The starting design is a 124-residue nanobody that sits against a helical face of a bacterial protein, PTS lactose/cellobiose transporter subunit IIA. All structures and binding outcomes described here come from computed models of the interface, not from measurement.

Target sequence: MNSPEYLEAIMGLIMYGGEAKGFASQAIRAAKEGRIDEAEQLLQDATASLNIAHKSQTQLLAKEASGESVELSLLMVHGQDHLMNALTFIDLAKEFVDLYKQIG

Starting nanobody: DVQLVESGGGLVQPGGSLRLSCAASGFNLDDYAMGWFRQAPGKEREFIGAIFWLVGKPYYAVSEKGRFTISRDNSKNTLYLQMNSLRPEDTAVYYCAAKSLWGNTWIEEDIDYWGQGTLVTVSS

In silico complex, binder last:
């Protein structure tokens, strides 16, 4: 079983991946309502949260690189899902914000 | 029946401190993250931070500047928010919230359970 530090890193993925996705969702809403400057700030906030989540992933990689055995768990997969989903969703949210900016 | 009951709100002077409590019942907290939101007049609910109950470590919104501390007492199923160096802009209704560990995001629409809120007023 992995260390408490390892479990905390997994929870960081879930927490900050979710926050990043939330900011991206709010950015789309703001752009839809014509508030483009607010939408662009929300995309920056989403990226900031994603960077924090990425640091948690880096912690996991550092543990594995040090020779610690890392067992796959549903919770770890869930954490990675949050990170990857947030990454993709932010990219799409950027496109939606650009679209609303073009057609507004 | 799931219940989240906030307490500890009130009137406090700028620079002061206040501790909010949220007593949880009616569900297995181990499957949840519990956290705090606030809603200032005319604003959307704003995420402050949360604890994944099983882990017990607090995680804070990226915007949080270190004035607030989240903790829990596992034996009492109670979540706490310690607020220090309070400012008039901290005036808001503070909500306790619970979100499944398997849930999606930290936006209002994705929260499973809400408390009724407790009012904090920061005024001289």
């Amino acid at each position: 079983m992995n260390s408490p530090e390892y479990l905390e890193a997994i929870m960081g993925l879930i927490m900050y991946g979710g926050e990043a996705k939330g900011f991206a969702s709010q950015a789309i809403r703001a752009a839809k309502e014509g508030r483009i400057d607010e939408a662009e700030q929300l995309l920056q906030d989403a990226t900031a949260s994603l960077n924090i989540a990425h640091k948690s992933q880096t912690q996991l990689l550092a543990k594995e690189a040090s020779g610690e055995s890392v067992e796959l768990s549903l919770l770890m997969v869930h954490g990675q899902d949050h990170l990857m989903n947030a990454l993709t969703f932010i990219d799409l949210a950027k496109e939606f914000v650009d679209l609303y900016k073009q057609i507004g | 029946d799931v219940q989240l009951v906030e307490s500890g709100g009130g009137l406090v002077q700028p620079g002061g401190s206040l501790r909010l409590s949220c007593a949880a019942s009616g569900f297995n907290l181990d499957d949840y993250a519990m956290g705090w939101f606030r809603q200032a007049p005319g604003k959307e609910r704003e995420f402050i931070g949360a604890i994944f109950w099983l882990v017990g470590k607090p995680y804070y919104a990226v915007s949080e500047k270190g004035r607030f501390t989240i903790s829990r007492d596992n034996s009492k199923n109670t979540l706490y928010l310690q607020m220090n160096s309070l400012r008039p802009e901290d005036t808001a209704v503070y909500y306790c919230a619970a979100k499944s560990l398997w849930g999606n995001t930290w936006i209002e629409e994705d929260i499973d359970y809400w408390g009724q809120g407790t009012l904090v007023t920061v005024s001289s």

Numbering runs sequentially along each chain, without an antibody scheme. In the binder's CDR2, F52, V55 and Y59 cover a patch around target M11 and M15, while K57 pairs with target E8. Framework residues F47, Y60 and V62 extend the interface across target M15, Y16, E19 and F23. CDR3 reaches from target L74, L75 and H78 to K21, G22 and R29. Each candidate is compared with the template, the best design so far.

The first candidate, W106→N, is predicted to impair binding severely. The CDR3 tryptophan lies against target M15, and with asparagine no reliable complex emerges. A small polar amide probably cannot replace the broad nonpolar cover that the indole gives the methionine.

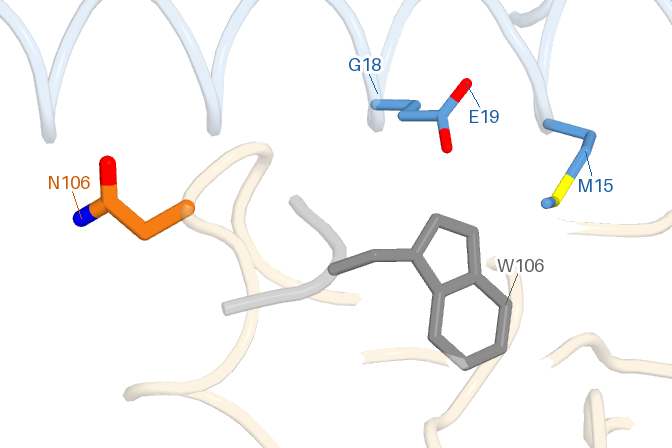
W106→N, laid onto the template's pose near target M15, G18 and E19, with the old side chain gray, the new one orange and target residues blue. In every panel, a dashed line is a polar contact in that particular model; the text follows the consensus of the predictions, so the two can differ.

With Y59→W in CDR2, predicted affinity is far lower. The tyrosine hydrogen-bonds to the backbone of target E8 and fits against M11, G12, M15 and Y16. The tryptophan variant cannot be placed with confidence, which suggests that a larger ring without the hydroxyl suits this site poorly.

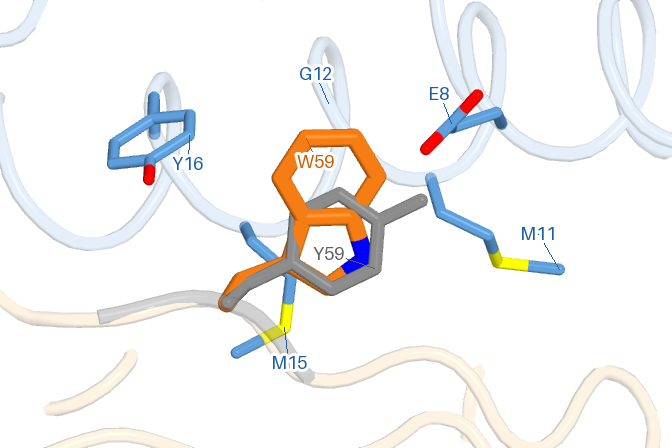
Y59→W beside target E8, M11, G12, M15 and Y16.

K57→M also lowers predicted affinity sharply. The CDR2 lysine rests on target E8 and forms a salt bridge with it. Methionine keeps a long, flexible chain but has no charge, and the modelled pose becomes uncertain, so the charge pair appears important.

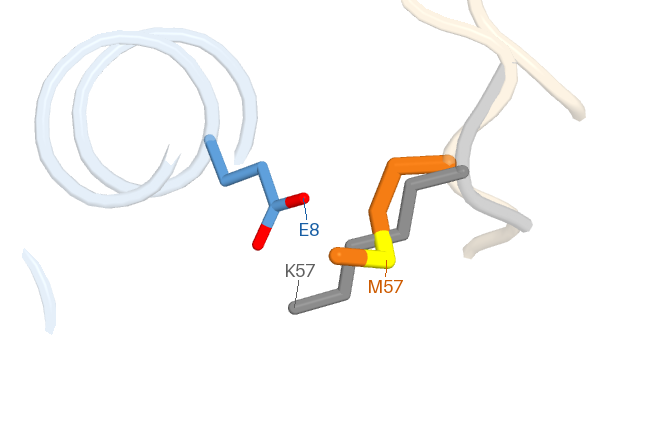
K57→M, laid onto the template's pose beside target E8.

The CDR3 substitution I107→Q is predicted to improve binding. Isoleucine touches only target G22, whereas glutamine keeps that contact and also reaches and hydrogen-bonds to target Q26. Elsewhere, binder W106 gains a hydrogen bond to the backbone of target M15, while binder E109 loses its salt bridge with target R29. The new polar contacts may outweigh that loss. This candidate becomes the template.

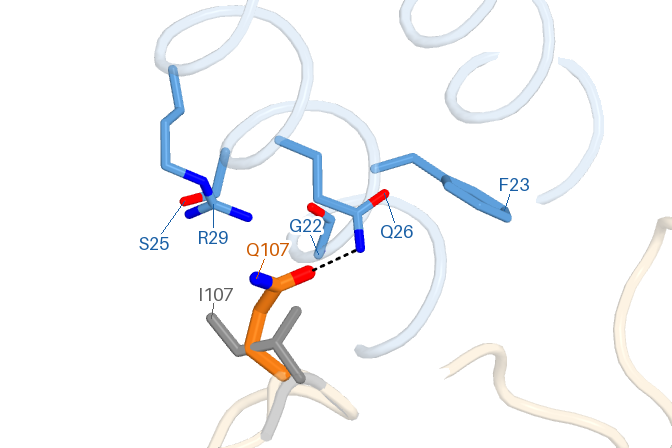
I107→Q with target G22, F23, S25, Q26 and R29.

Predicted affinity is lower with T105→S. The CDR3 threonine lies against target K21 and G22, while serine, one methyl group smaller, contacts G18 instead. Binder F47 and Q107 gain contacts with target E19 and S25, respectively, but these apparently do not make up for the threonine's fit.

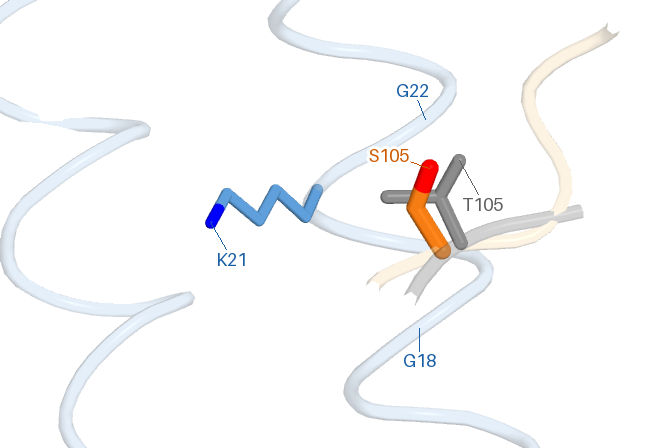
T105→S near target G18, K21 and G22.

W102→L, also in CDR3, is expected to impair binding. Tryptophan spans target L74, L75 and H78, whereas leucine only grazes H78. The backbone hydrogen bond from binder G103 to target H82 disappears too, as does the contact of binder W106 with target G18. Hydrophobic character seems insufficient without the indole's reach.

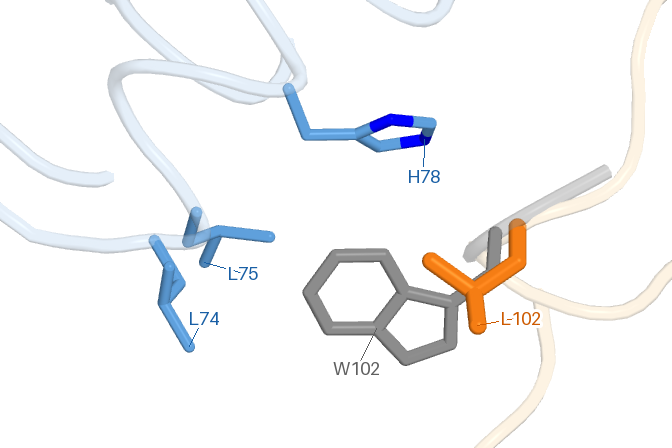
W102→L facing target L74, L75 and H78.

Next door, L101→S gives much lower predicted affinity. Leucine leans on target M11 while its backbone hydrogen-bonds to target H78. Serine could in principle make the same backbone bond, yet it yields no dependable pose. A nonpolar side chain may help hold this part of the loop in place.

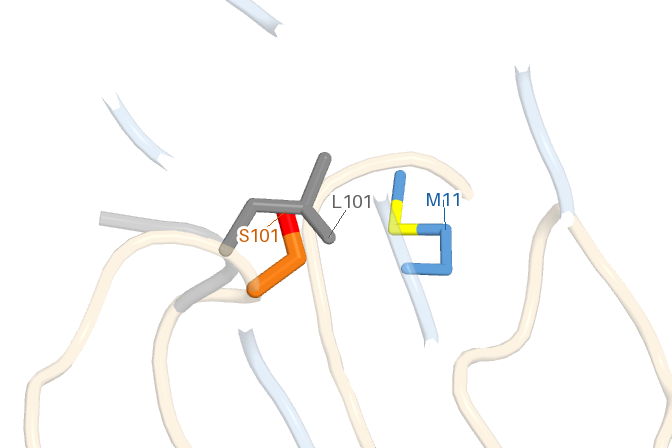
L101→S beside target M11.

For N104→D, predicted affinity is higher. The CDR3 asparagine hydrogen-bonds to target K21, and aspartate, of almost the same shape, settles against that lysine in a salt bridge. The complementary charge is the likely benefit, even though binder W106 loses its contact with target G18. D104 joins Q107 in the template.

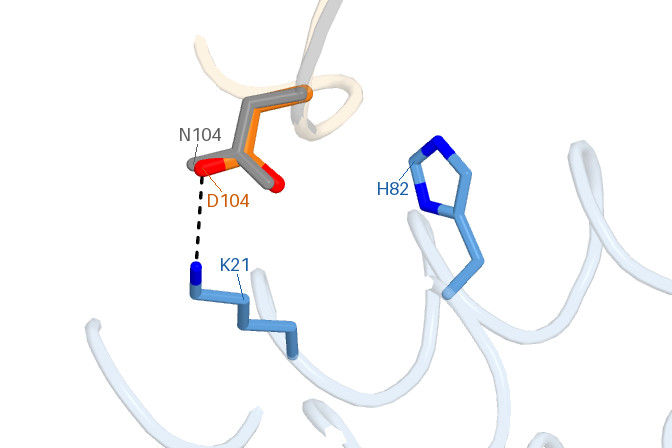
N104→D with target K21 and H82.

L101→I is predicted to improve binding. The backbone hydrogen bond to target H78 persists, but the contact with target M11 is lost, so the contacts do not explain the gain. One possibility is that the β-branched side chain steadies the loop. The template now carries I101, D104 and Q107.

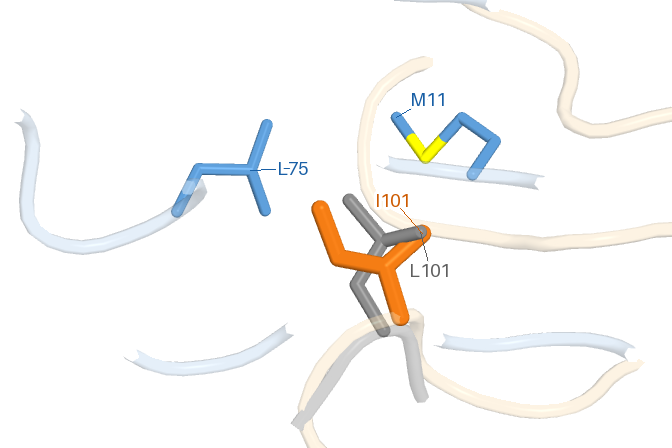
L101→I near target M11 and L75.

The candidate W102→F has lower predicted affinity. Phenylalanine retains the tryptophan's contact with target H78 but no longer meets L74 or L75. Together with the leucine result, this suggests that the full double ring is needed to cover the patch.

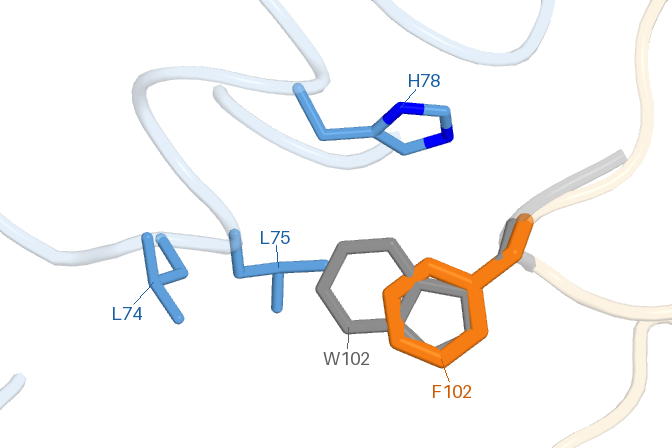
W102→F facing target L74, L75 and H78.

I101→Y is predicted to impair binding greatly. Tyrosine keeps the backbone bond to target H78 and adds contacts with M11 and L75. However, binder V55 parts from target L7, and binder W106 loses both its hydrogen bond to target M15 and its contact with E19. The bulky ring may gain its local contacts by shifting the rest of the interface.

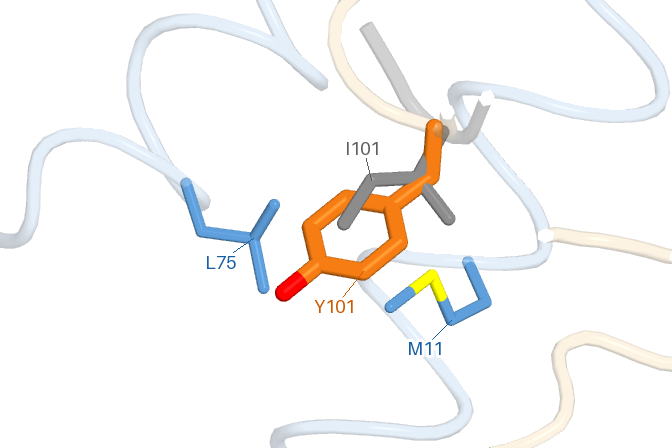
I101→Y near target M11 and L75.

Predicted affinity falls steeply with Y59→D, and no trustworthy pose remains. Aspartate lacks the ring that lies across target M11, G12, M15 and Y16, and is probably too short to reach the backbone of E8. Its negative charge may also be unwelcome near that glutamate.

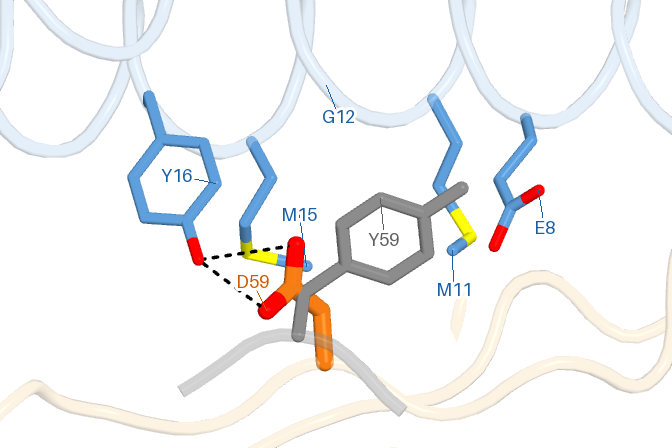
Y59→D beside target E8, M11, G12, M15 and Y16.

In CDR2, V55→Y is expected to impair binding. In the template, valine touches target L7, E8 and M11, and tyrosine trades the E8 contact for one with L75. Binder Q107 gains a hydrogen bond to the backbone of target G22 and a contact with Q26, but binder W106 loses its bond to target M15. The larger side chain may alter how the nanobody seats.

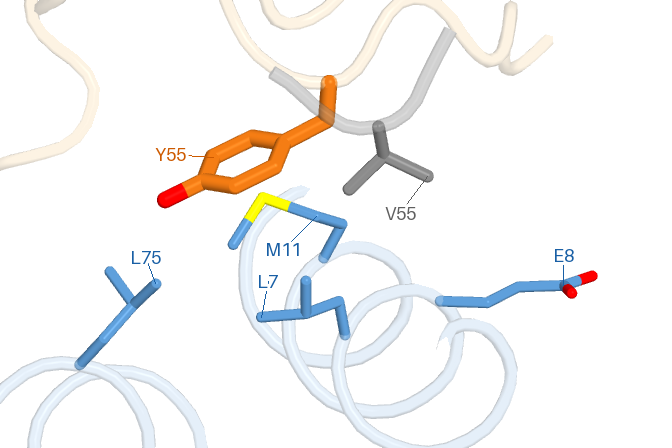
V55→Y among target L7, E8, M11 and L75.

Y59→Q leaves predicted affinity far lower. Glutamine retains only the contact with target M15, giving up the E8 backbone bond and the contacts with M11, G12 and Y16. Binder Q107 picks up a hydrogen bond to target Q26, apparently small compensation for so much lost surface.

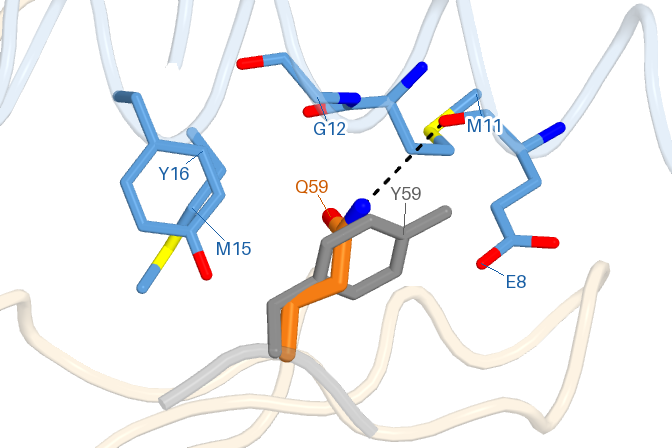
Y59→Q beside target E8, M11, G12, M15 and Y16.

Q107→H is predicted to impair binding strongly. In this template, glutamine contacts only target G22, and histidine keeps that contact while adding a hydrogen bond to its backbone. Yet binder V55 loses target L7, and binder W106 loses its M15 hydrogen bond and E19 contact. The same losses accompany tyrosine at 101, hinting that a rigid ring here also displaces the binder.

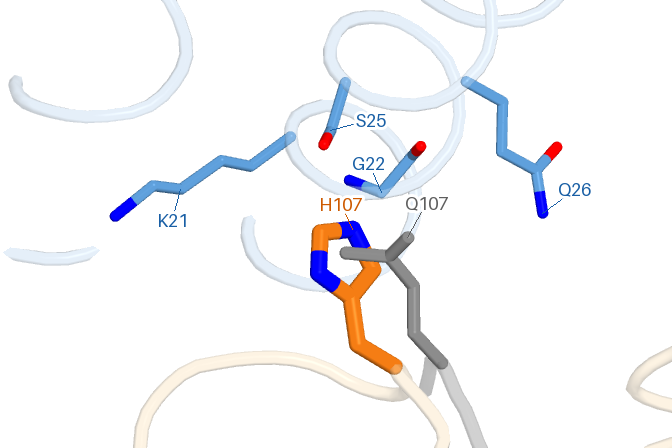
Q107→H with target K21, G22, S25 and Q26.

Y59→W, now made on the current template, again gives far lower predicted affinity. The tyrosine's bond to the target E8 backbone and its fit around G12 give way to an uncertain pose. The CDR3 substitutions do not seem to make this site more tolerant.

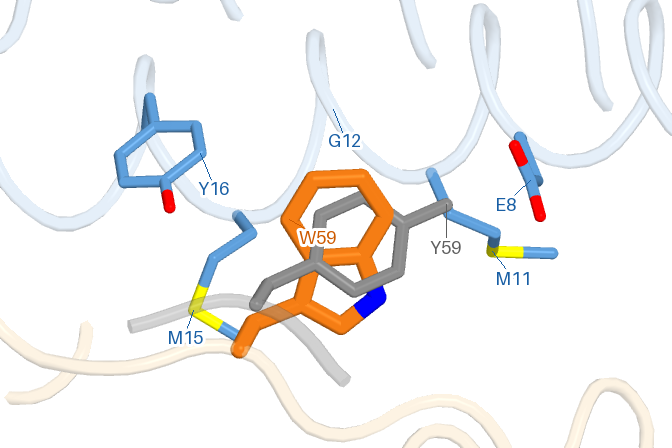
Y59→W on the later template, beside target E8, M11, G12, M15 and Y16.

The best design of the series is L101→I + N104→D + I107→Q. Its interface is confidently modelled, and its predicted affinity is far higher than that of the starting design.

Final nanobody: DVQLVESGGGLVQPGGSLRLSCAASGFNLDDYAMGWFRQAPGKEREFIGAIFWLVGKPYYAVSEKGRFTISRDNSKNTLYLQMNSLRPEDTAVYYCAAKSIWGDTWQEEDIDYWGQGTLVTVSS

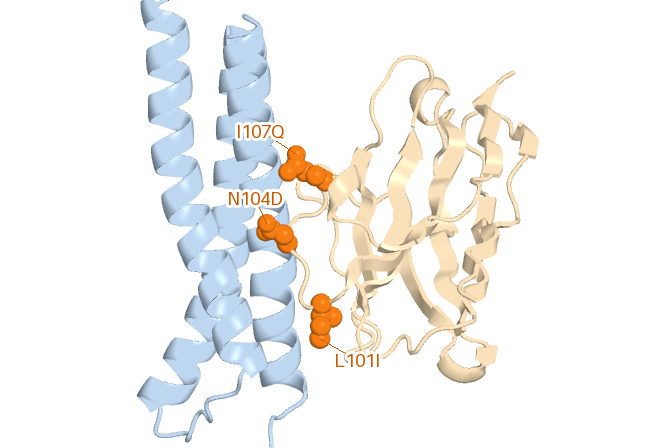
The whole final complex, with the target pale blue, the binder pale orange and the side chains of I101, D104 and Q107 as orange spheres.

Against this target, the predictions favor aromatic side chains over the nonpolar patches and complementary charges beside them. Binder Y59 combines ring contacts with a hydrogen bond to the target backbone, W106 covers target M15, and W102 spans target L74, L75 and H78. A positive charge at binder 57 suits target E8, and a negative one at 104 suits target K21. The models also prefer compact, branched side chains at binder V55, I101 and T105, and flexible, polar glutamine at 107. Binder F47, F52, Y60, V62 and G103 make further contacts, but their tolerance for change is untested.

The predictions disfavor shrinking either tryptophan, replacing Y59, removing the charge at 57, using serine at 101 or 105, and introducing rings at 55, 101 or 107, where new local contacts come with losses elsewhere in the interface.